Substitutions in a minibinder against an archaeal NADH:ubiquinone oxidoreductase subunit

The target is an NADH:ubiquinone oxidoreductase 30kDa subunit domain-containing protein from Archaea.

Target sequence: MERAPSRIDAVPEERLIRALMNTFPEAITGFTKLRDGFVRAKLDRRELFKVCKFLRDELGFEHFSMISAVEYDDRFEIVYHITSYQNKLLIELITRTPKDDPSVDSVASIWGGANWQERESYDLMGIRFNGHPNLERILLPKDYTFHPLRKDFKG

Starting binder sequence: GVEEAIEALKRVIREEYGVEVTDGQEAKLRRALSVLKEYPSERLYELFGRSARVEVFLDQESRPSVFELIDIVKPYLQ

Folding the sequences together gives this model.
Amino acid sequence: MERAPSRIDAVPEERLIRALMNTFPEAITGFTKLRDGFVRAKLDRRELFKVCKFLRDELGFEHFSMISAVEYDDRFEIVYHITSYQNKLLIELITRTPKDDPSVDSVASIWGGANWQERESYDLMGIRFNGHPNLERILLPKDYTFHPLRKDFKG
Amino acid sequence: GVEEAIEALKRVIREEYGVEVTDGQEAKLRRALSVLKEYPSERLYELFGRSARVEVFLDQESRPSVFELIDIVKPYLQ
């Protein structure tokens, strides 16, 4: 079967969405264009590493901008911002974890800038990053026993 | 202090962005501000700003910068 020709004149965000849908047809559950050049994608945490590696290796997403997280009653949502300056694109990846297993695969091997930010998320929220080379507390004192941005923290 | 910081944050967010901070969001932000007051550092201020931005503005098209959020709270925590 031959692949349909890609459209050269498609806008960058449509090209991004099309590439992700074609490559990960079942892993990404929704796309939203938040504004020109800014796309949100929601995905299963088991696919996070593969999607991130594809973004860096194939789609020119060279810059890891940030991780943050939101705690809900039944889950965490982990929010990533990753930038392609060359293509003038920002992607917001959102994945979720259960509250009793707040973990995702580390993307520090894809972008070195993720290394310390994963440690910060661990420090503040207790989110674990599987495969991180040195997942230790970096912001709060070493003997601090809590993750202060969790709902069960009193403060 | 922290109470003044959270009230300033809620007011500016409502007035400039038309967004209401929910009671649940407010509780999380108050906890973050308490930690920030106890362990102030340039990096923790930045992470507060990032966390607040995502917490309140994840589903909003218009978002403040991280630095705008820091500037709202910093005078009340020093």

Every structure and binding outcome here was predicted by computation, and none was measured in an assay.

1. The first mutant was D59L. In the starting design, D59 sat in a binder loop and formed a salt bridge with the target's R40. Predicted binding was reduced, and the start remained the running best. The mutant could not be placed on the target with confidence, so its contacts are unknown. Leucine is close to aspartate in size but has no charge to offer an arginine, which makes the missing salt bridge the likely cause.

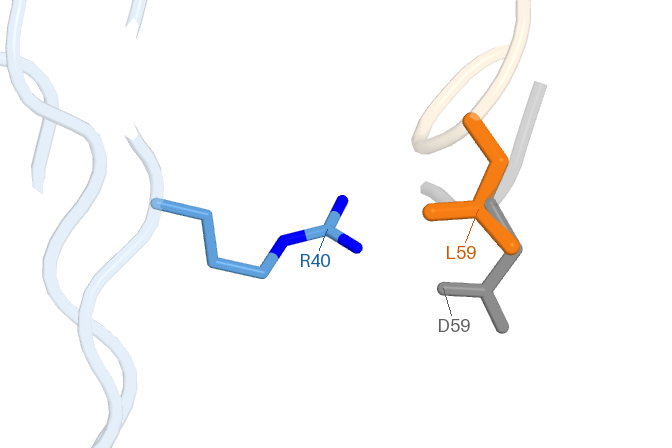
D59L beside the target's R40, with the old side chain in gray, the new one in orange and the target in blue. In every panel, a dashed line is a polar contact in that particular model; a bond that most other predictions lack is treated as absent in the text.

2. L58K changed the neighbouring loop residue, whose side chain lay against the target's V79 and I94 while its backbone hydrogen-bonded to the target's R40. By the model, this mutant was far less likely to bind than the start. No reliable binding geometry emerged. Presumably a charged lysine was a poor partner for two hydrophobic strand residues, especially with a target arginine nearby.

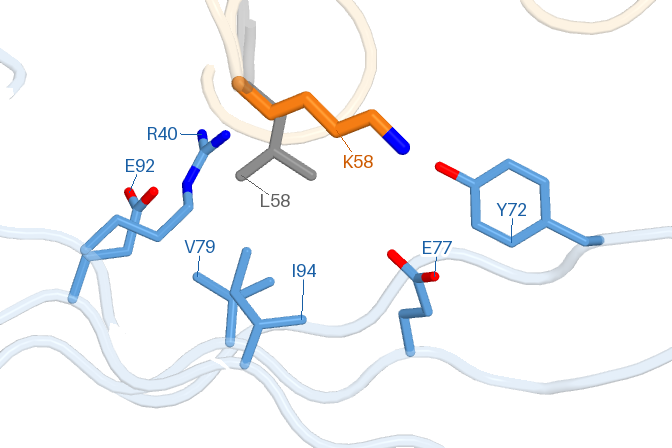
L58K laid onto the earlier design's pose, with target residues R40, Y72, E77, V79, E92 and I94.

3. R43H, in binder helix 3, replaced an arginine that paired with the target's E120 and touched its L139. The substitution was expected to reduce affinity and was not kept. The modelled complex was too uncertain to read contacts from. Histidine is shorter than arginine and mostly uncharged at neutral pH, so it probably could not sustain the salt bridge.

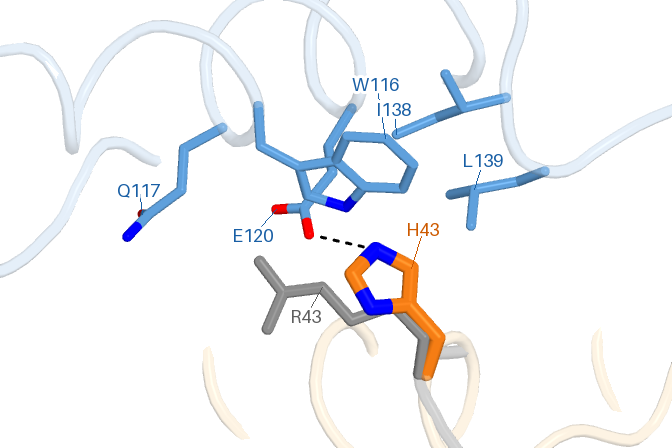
R43H with the target's W116, Q117, E120, I138 and L139.

4. K28F was made in binder helix 2, where the lysine had hydrogen-bonded to the backbone of the target's E71 and rested against both E71 and K151. Predicted binding was greatly improved, and this became the running best. F28 lay against the target's L149, while the binder's R31 gained a hydrogen bond to the L149 backbone and a contact with the target's R150. A hydrophobic contact seems to have been worth more here than the old hydrogen bond. Taking a positive charge away from the target's K151 may also have helped.

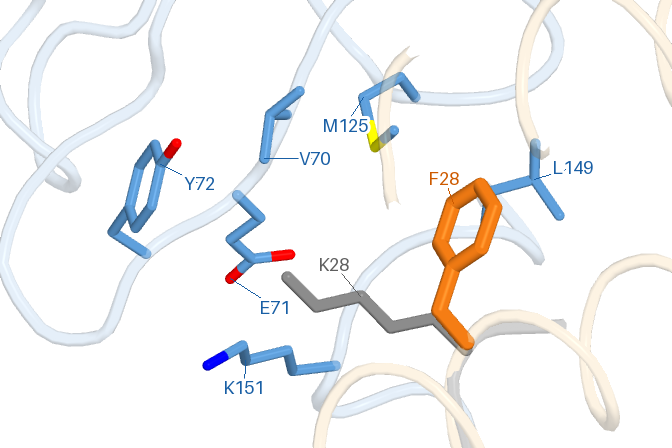
K28F among target residues V70, E71, Y72, M125, L149 and K151.

5. S51F was added on top of K28F. The serine, in binder helix 3, had only grazed the target's S68 and L149. The model made this mutant far more likely to bind, and it was carried forward as the running best. F51 reached the target's S68, A69, M125 and L149, and the binder's R50 picked up a hydrogen bond to the backbone of the target's I67. The ring apparently filled a largely hydrophobic hollow between a strand, a helix and a loop of the target, which serine had been too small to occupy.

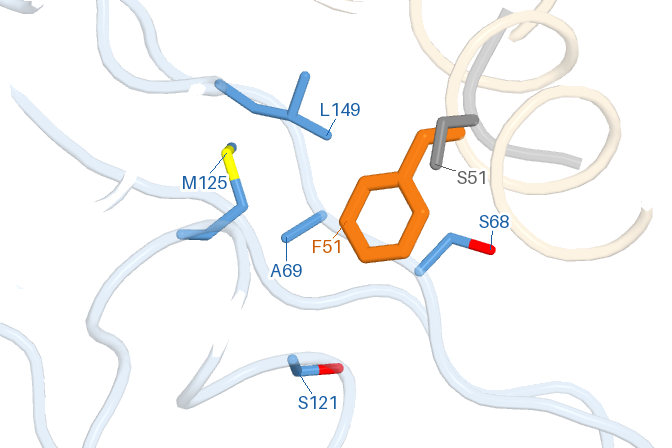
S51F with the target's S68, A69, S121, M125 and L149.

6. Y39F removed the hydroxyl from a binder loop tyrosine that rested on the target's L140 and P141. Predicted binding was essentially unchanged, so the running best kept Y39. The phenylalanine held both contacts and also touched the target's Y144, suggesting that the ring did the work and the hydroxyl added little.

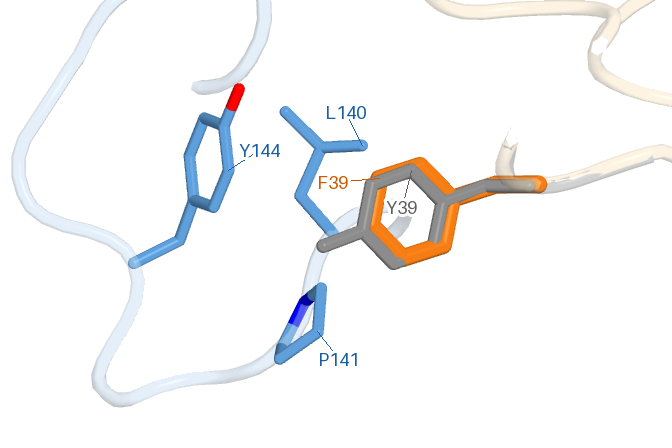
Y39F next to the target's L140, P141 and Y144.

7. Y39V put a small, branched side chain in place of the same ring on the target's L140 and P141. Predicted binding was reduced. V39 made no lasting contact with the target, and the binder's L44 lost its contact with the target's L124. Taken with Y39F, this implies that being hydrophobic was not enough: the side chain also had to reach the target loop.

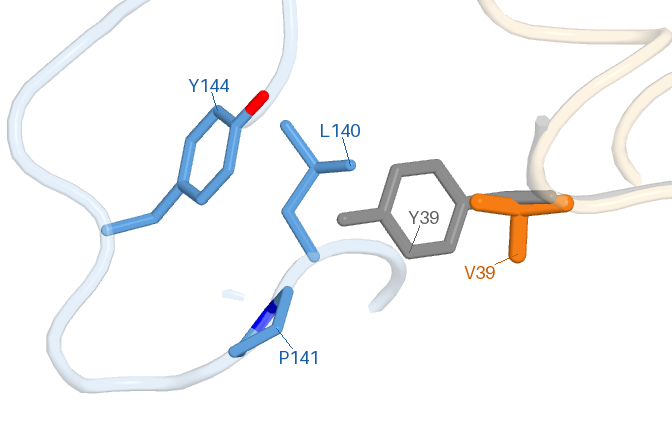
Y39V with target residues L140, P141 and Y144.

8. F51M exchanged the ring lying against the target's S68, A69, M125 and L149 for a flexible chain. This was expected to reduce affinity, and F51 stayed. Methionine touched the target's L124 and L149, and the binder's R50 lost its hydrogen bonds to the target's I67 backbone and Q117. New contacts from the binder's R31, A32 and V54 did not compensate. A broad, rigid ring probably filled the hollow better and helped hold its neighbour in position.

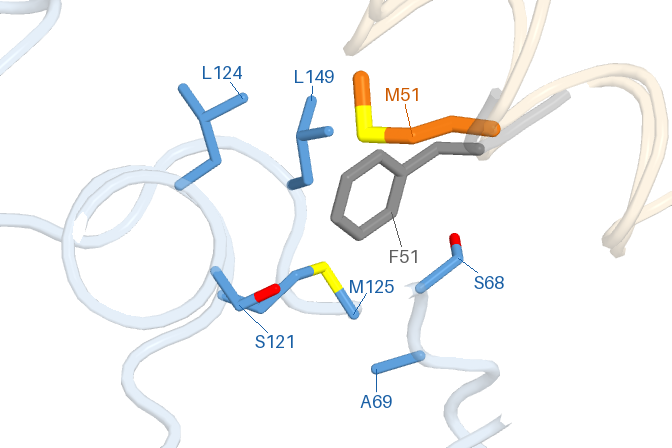
F51M with the target's S68, A69, S121, L124, M125 and L149.

9. F67S changed a residue in binder helix 4 that had no consistent contact with the target. The mutant was about as likely to bind as the running best, by the model, and was not adopted. Serine did not engage the target either, as would be expected of a position outside the interface.

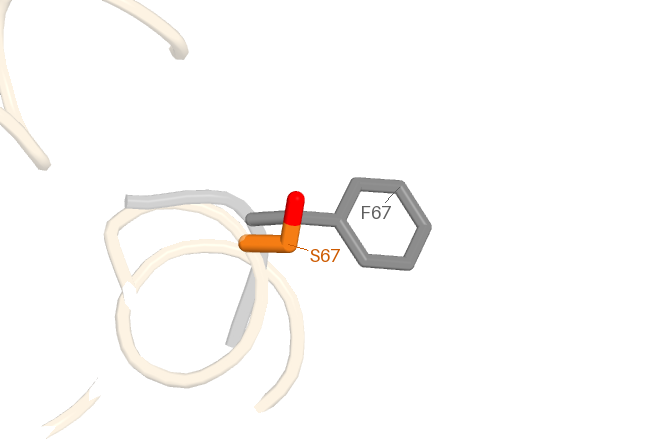
F67S on the binder, with no target residue near enough to draw.

10. L58M returned to the loop leucine that sat on the target's V79 and I94. Predicted binding fell below that of the running best. M58 preserved the backbone hydrogen bond to the target's R40 but lost both side-chain contacts. Since methionine is also hydrophobic, the branched shape of leucine appears to have mattered on this strand surface.

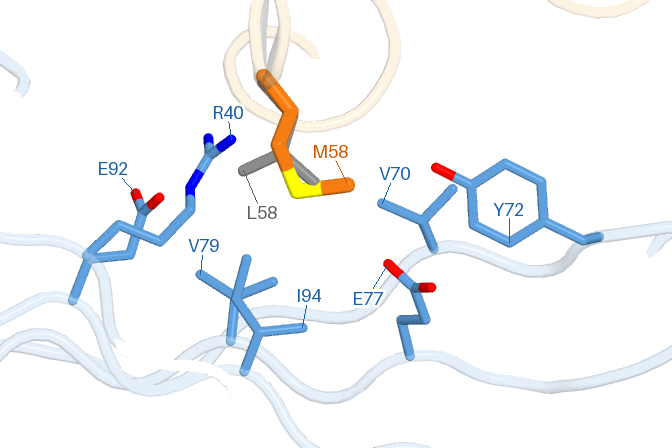
L58M among target residues including R40, V79 and I94.

11. L44V shortened a helix 3 side chain that touched the target's L124 and L139. There was no appreciable change in predicted binding, and the leucine was retained. Valine only brushed L139, so the contacts made by L44 seem to have contributed little.

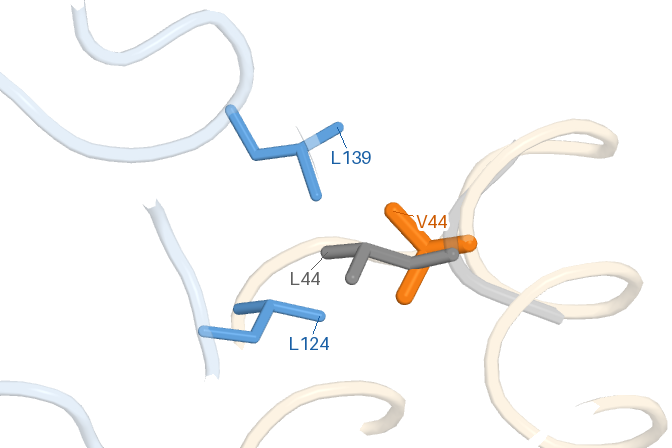
L44V beside the target's L124 and L139.

12. L58R placed an arginine where leucine had covered the target's V79 and I94. It was expected to reduce affinity sharply. R58 kept the backbone hydrogen bond to the target's R40, and even added a hydrogen bond to its Y72 and a salt bridge with its E77. However, the hydrophobic contacts were gone, and the new charge lay close to the target's R40 and K42. As with lysine, lost packing and repulsion plausibly outweighed any polar gains.

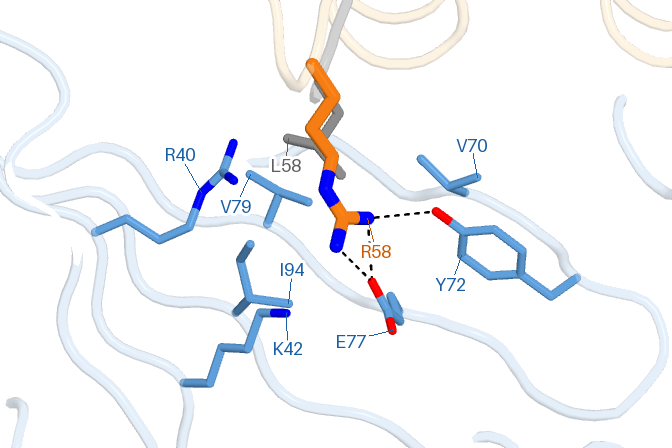
L58R with the target's R40, K42, V70, Y72, E77, V79 and I94.

13. L47H altered a helix 3 leucine that lay against the target's E120, L124 and L139. Predicted binding stayed about level, leaving the running best as it was. Histidine touched the same residues. Elsewhere, the binder's V66 gained a contact with the target's M66, and F51 lost its contact with the target's L149. The position evidently did not require a strongly hydrophobic side chain.

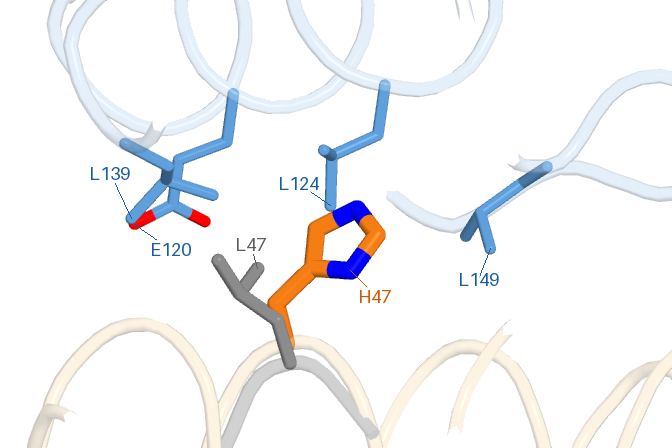
L47H with target residues E120, L124, L139 and L149.

14. L47A cut that same leucine, with its contacts to the target's E120, L124 and L139, down to a methyl group. The substitution was expected to enhance affinity, and it joined K28F and S51F in the running best. A47 scarcely reached L124 and L139, and the binder's R43 lost its contact with L139. In exchange, the binder's R50 backbone hydrogen-bonded to the target's S68, F51 met the target's L124, and V66 met its M66. Removing bulk may have let helix 3 settle more snugly, which would also explain why the larger histidine brought no benefit.

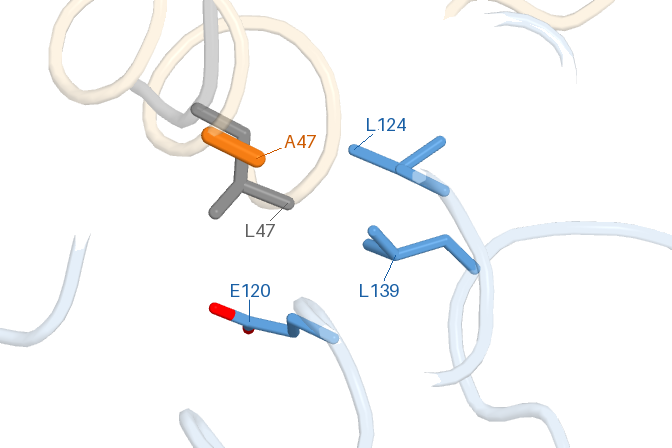
L47A beside the target's E120, L124 and L139.

15. R31M replaced a helix 2 arginine that hydrogen-bonded to the target backbone at L149 and R150 and leaned on the target's F153. Against the new running best, predicted binding was about the same, and R31 stayed. Methionine kept only the F153 contact. Meanwhile the binder's A32 and V54 gained contacts with the target's L149 and A69, respectively, and the binder's E55 formed a salt bridge with the target's K151. These may have offset the lost hydrogen bonds.

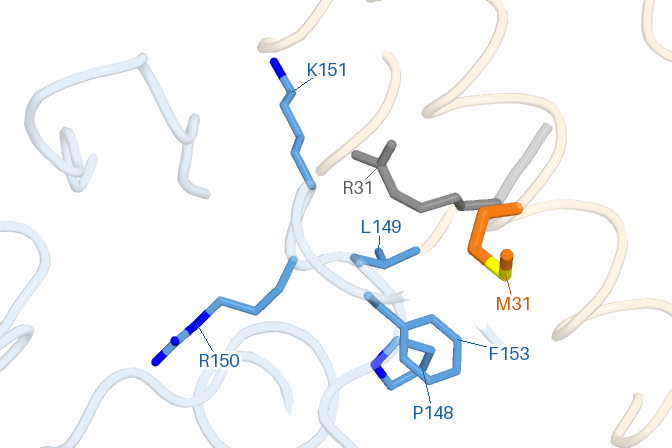
R31M with the target's P148, L149, R150, K151 and F153.

16. E61P introduced a proline at a binder loop position that had no regular partner on the target. The model found it neither more nor less likely to bind, and it was not carried forward. P61 also stayed clear of the target, although the binder's R43 gained packing against the target's E120 and L139. The loop seemed to tolerate a more restricted backbone without profiting from it.

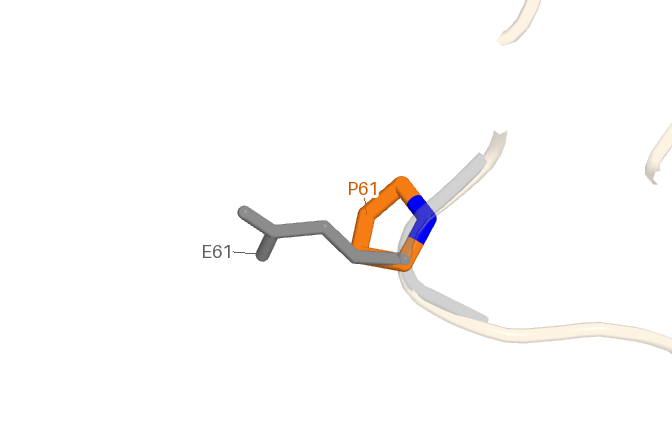
E61P in a binder loop, with no target residue close enough to show.

17. F51Y added a hydroxyl to the ring that by now touched the target's S68, A69, S121, L124, M125 and L149. Predicted binding was effectively unchanged, and phenylalanine remained. Tyrosine hydrogen-bonded to S121 and kept the other contacts. The new bond may have only repaid the cost of taking the hydroxyl out of water.

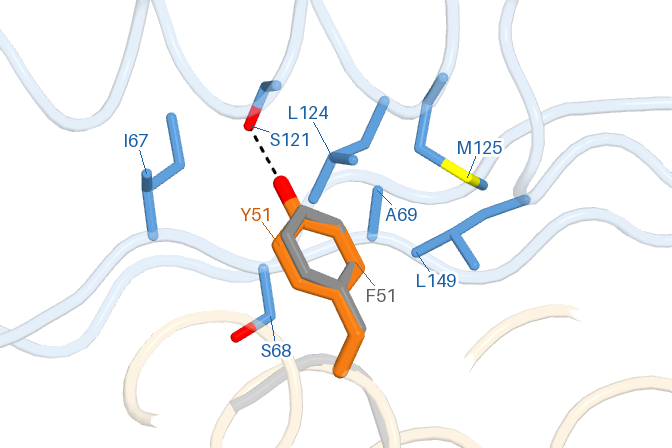
F51Y among the target's I67, S68, A69, S121, L124, M125 and L149.

18. F51W put a larger ring into the same hollow, lined by the target's S68, A69, S121, L124, M125 and L149. Expected affinity was similar to that of the running best, which stood. Tryptophan touched all of those residues, and the binder's R31, R43 and A47 gained some packing. On the other hand, R43 lost its salt bridge with the target's E120, and the binder's R50 lost its hold on the target's M66 and I67 backbone. The extra bulk apparently fitted, with gains and losses around it roughly cancelling.

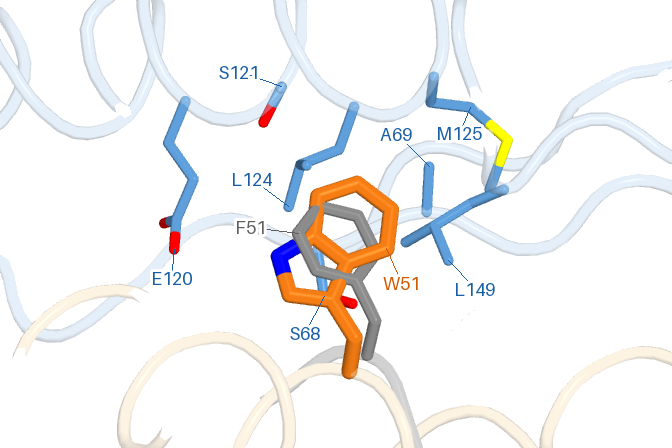
F51W with target residues S68, A69, E120, S121, L124, M125 and L149.

19. V66F enlarged a residue in binder helix 4 that touched the target's M66. Predicted binding held steady, and the substitution was not kept. F66 still touched only M66, while the binder's R43 regained contact with the target's L139. The ring seems to have found little additional surface to cover.

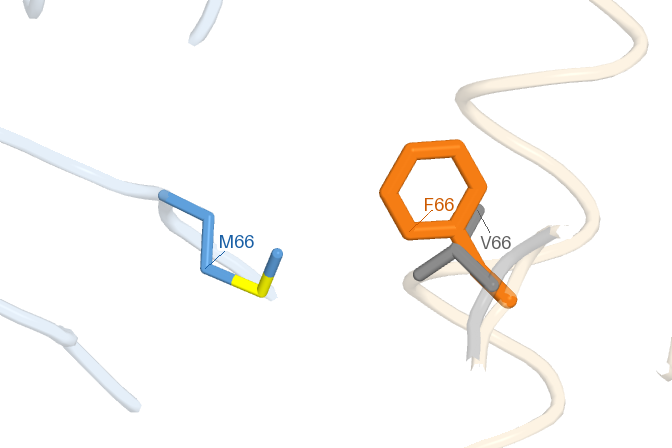
V66F next to the target's M66.

The best design overall was mutant 14, which carried K28F+L47A+S51F. By the model, it was far more likely to bind than the start, and its interface was predicted with confidence.

Final binder sequence: GVEEAIEALKRVIREEYGVEVTDGQEAFLRRALSVLKEYPSERLYEAFGRFARVEVFLDQESRPSVFELIDIVKPYLQ

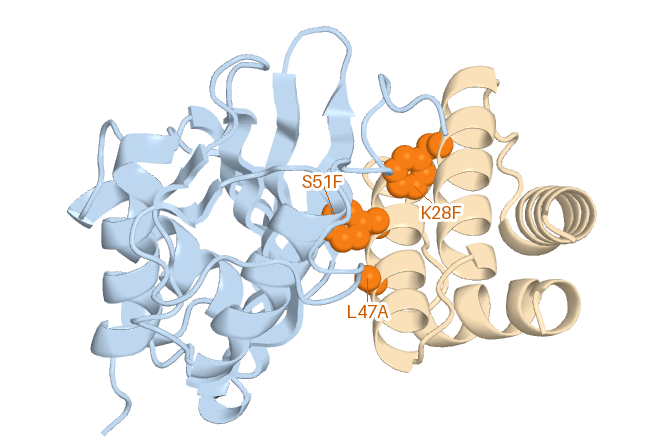
The whole final complex, with the target in pale blue, the binder in pale orange and the side chains of K28F+L47A+S51F as orange spheres.

Against this target, the predictions favor aromatic side chains at binder positions 28 and 51 above all. Phenylalanine at 28 meets the target's L149. The ring at 51 fills the hollow around the target's S68, A69, L124, M125 and L149, where phenylalanine, tyrosine and tryptophan fared alike, and serine and methionine did less well. Nearby at 47, a small alanine is preferred to leucine or histidine. Position 39 calls for a ring, tyrosine or phenylalanine, that can reach the target's L140 and P141, and position 58 for leucine on the target's V79 and I94.

Around these hydrophobic contacts, the predictions favor keeping the salt bridges from the binder's R43 to the target's E120 and from the binder's D59 to the target's R40, though each was tested with only one replacement. The binder's R50 also hydrogen-bonds to the target in the model, but it was never substituted, so its contribution is untested. Binder positions 31, 44, 61, 66 and 67 each tolerated the substitution tried there. The changes to avoid, as modelled, are a positive charge at 58 most of all, then methionine at 51 or 58, a short side chain at 39, and loss of the charge at 43 or 59.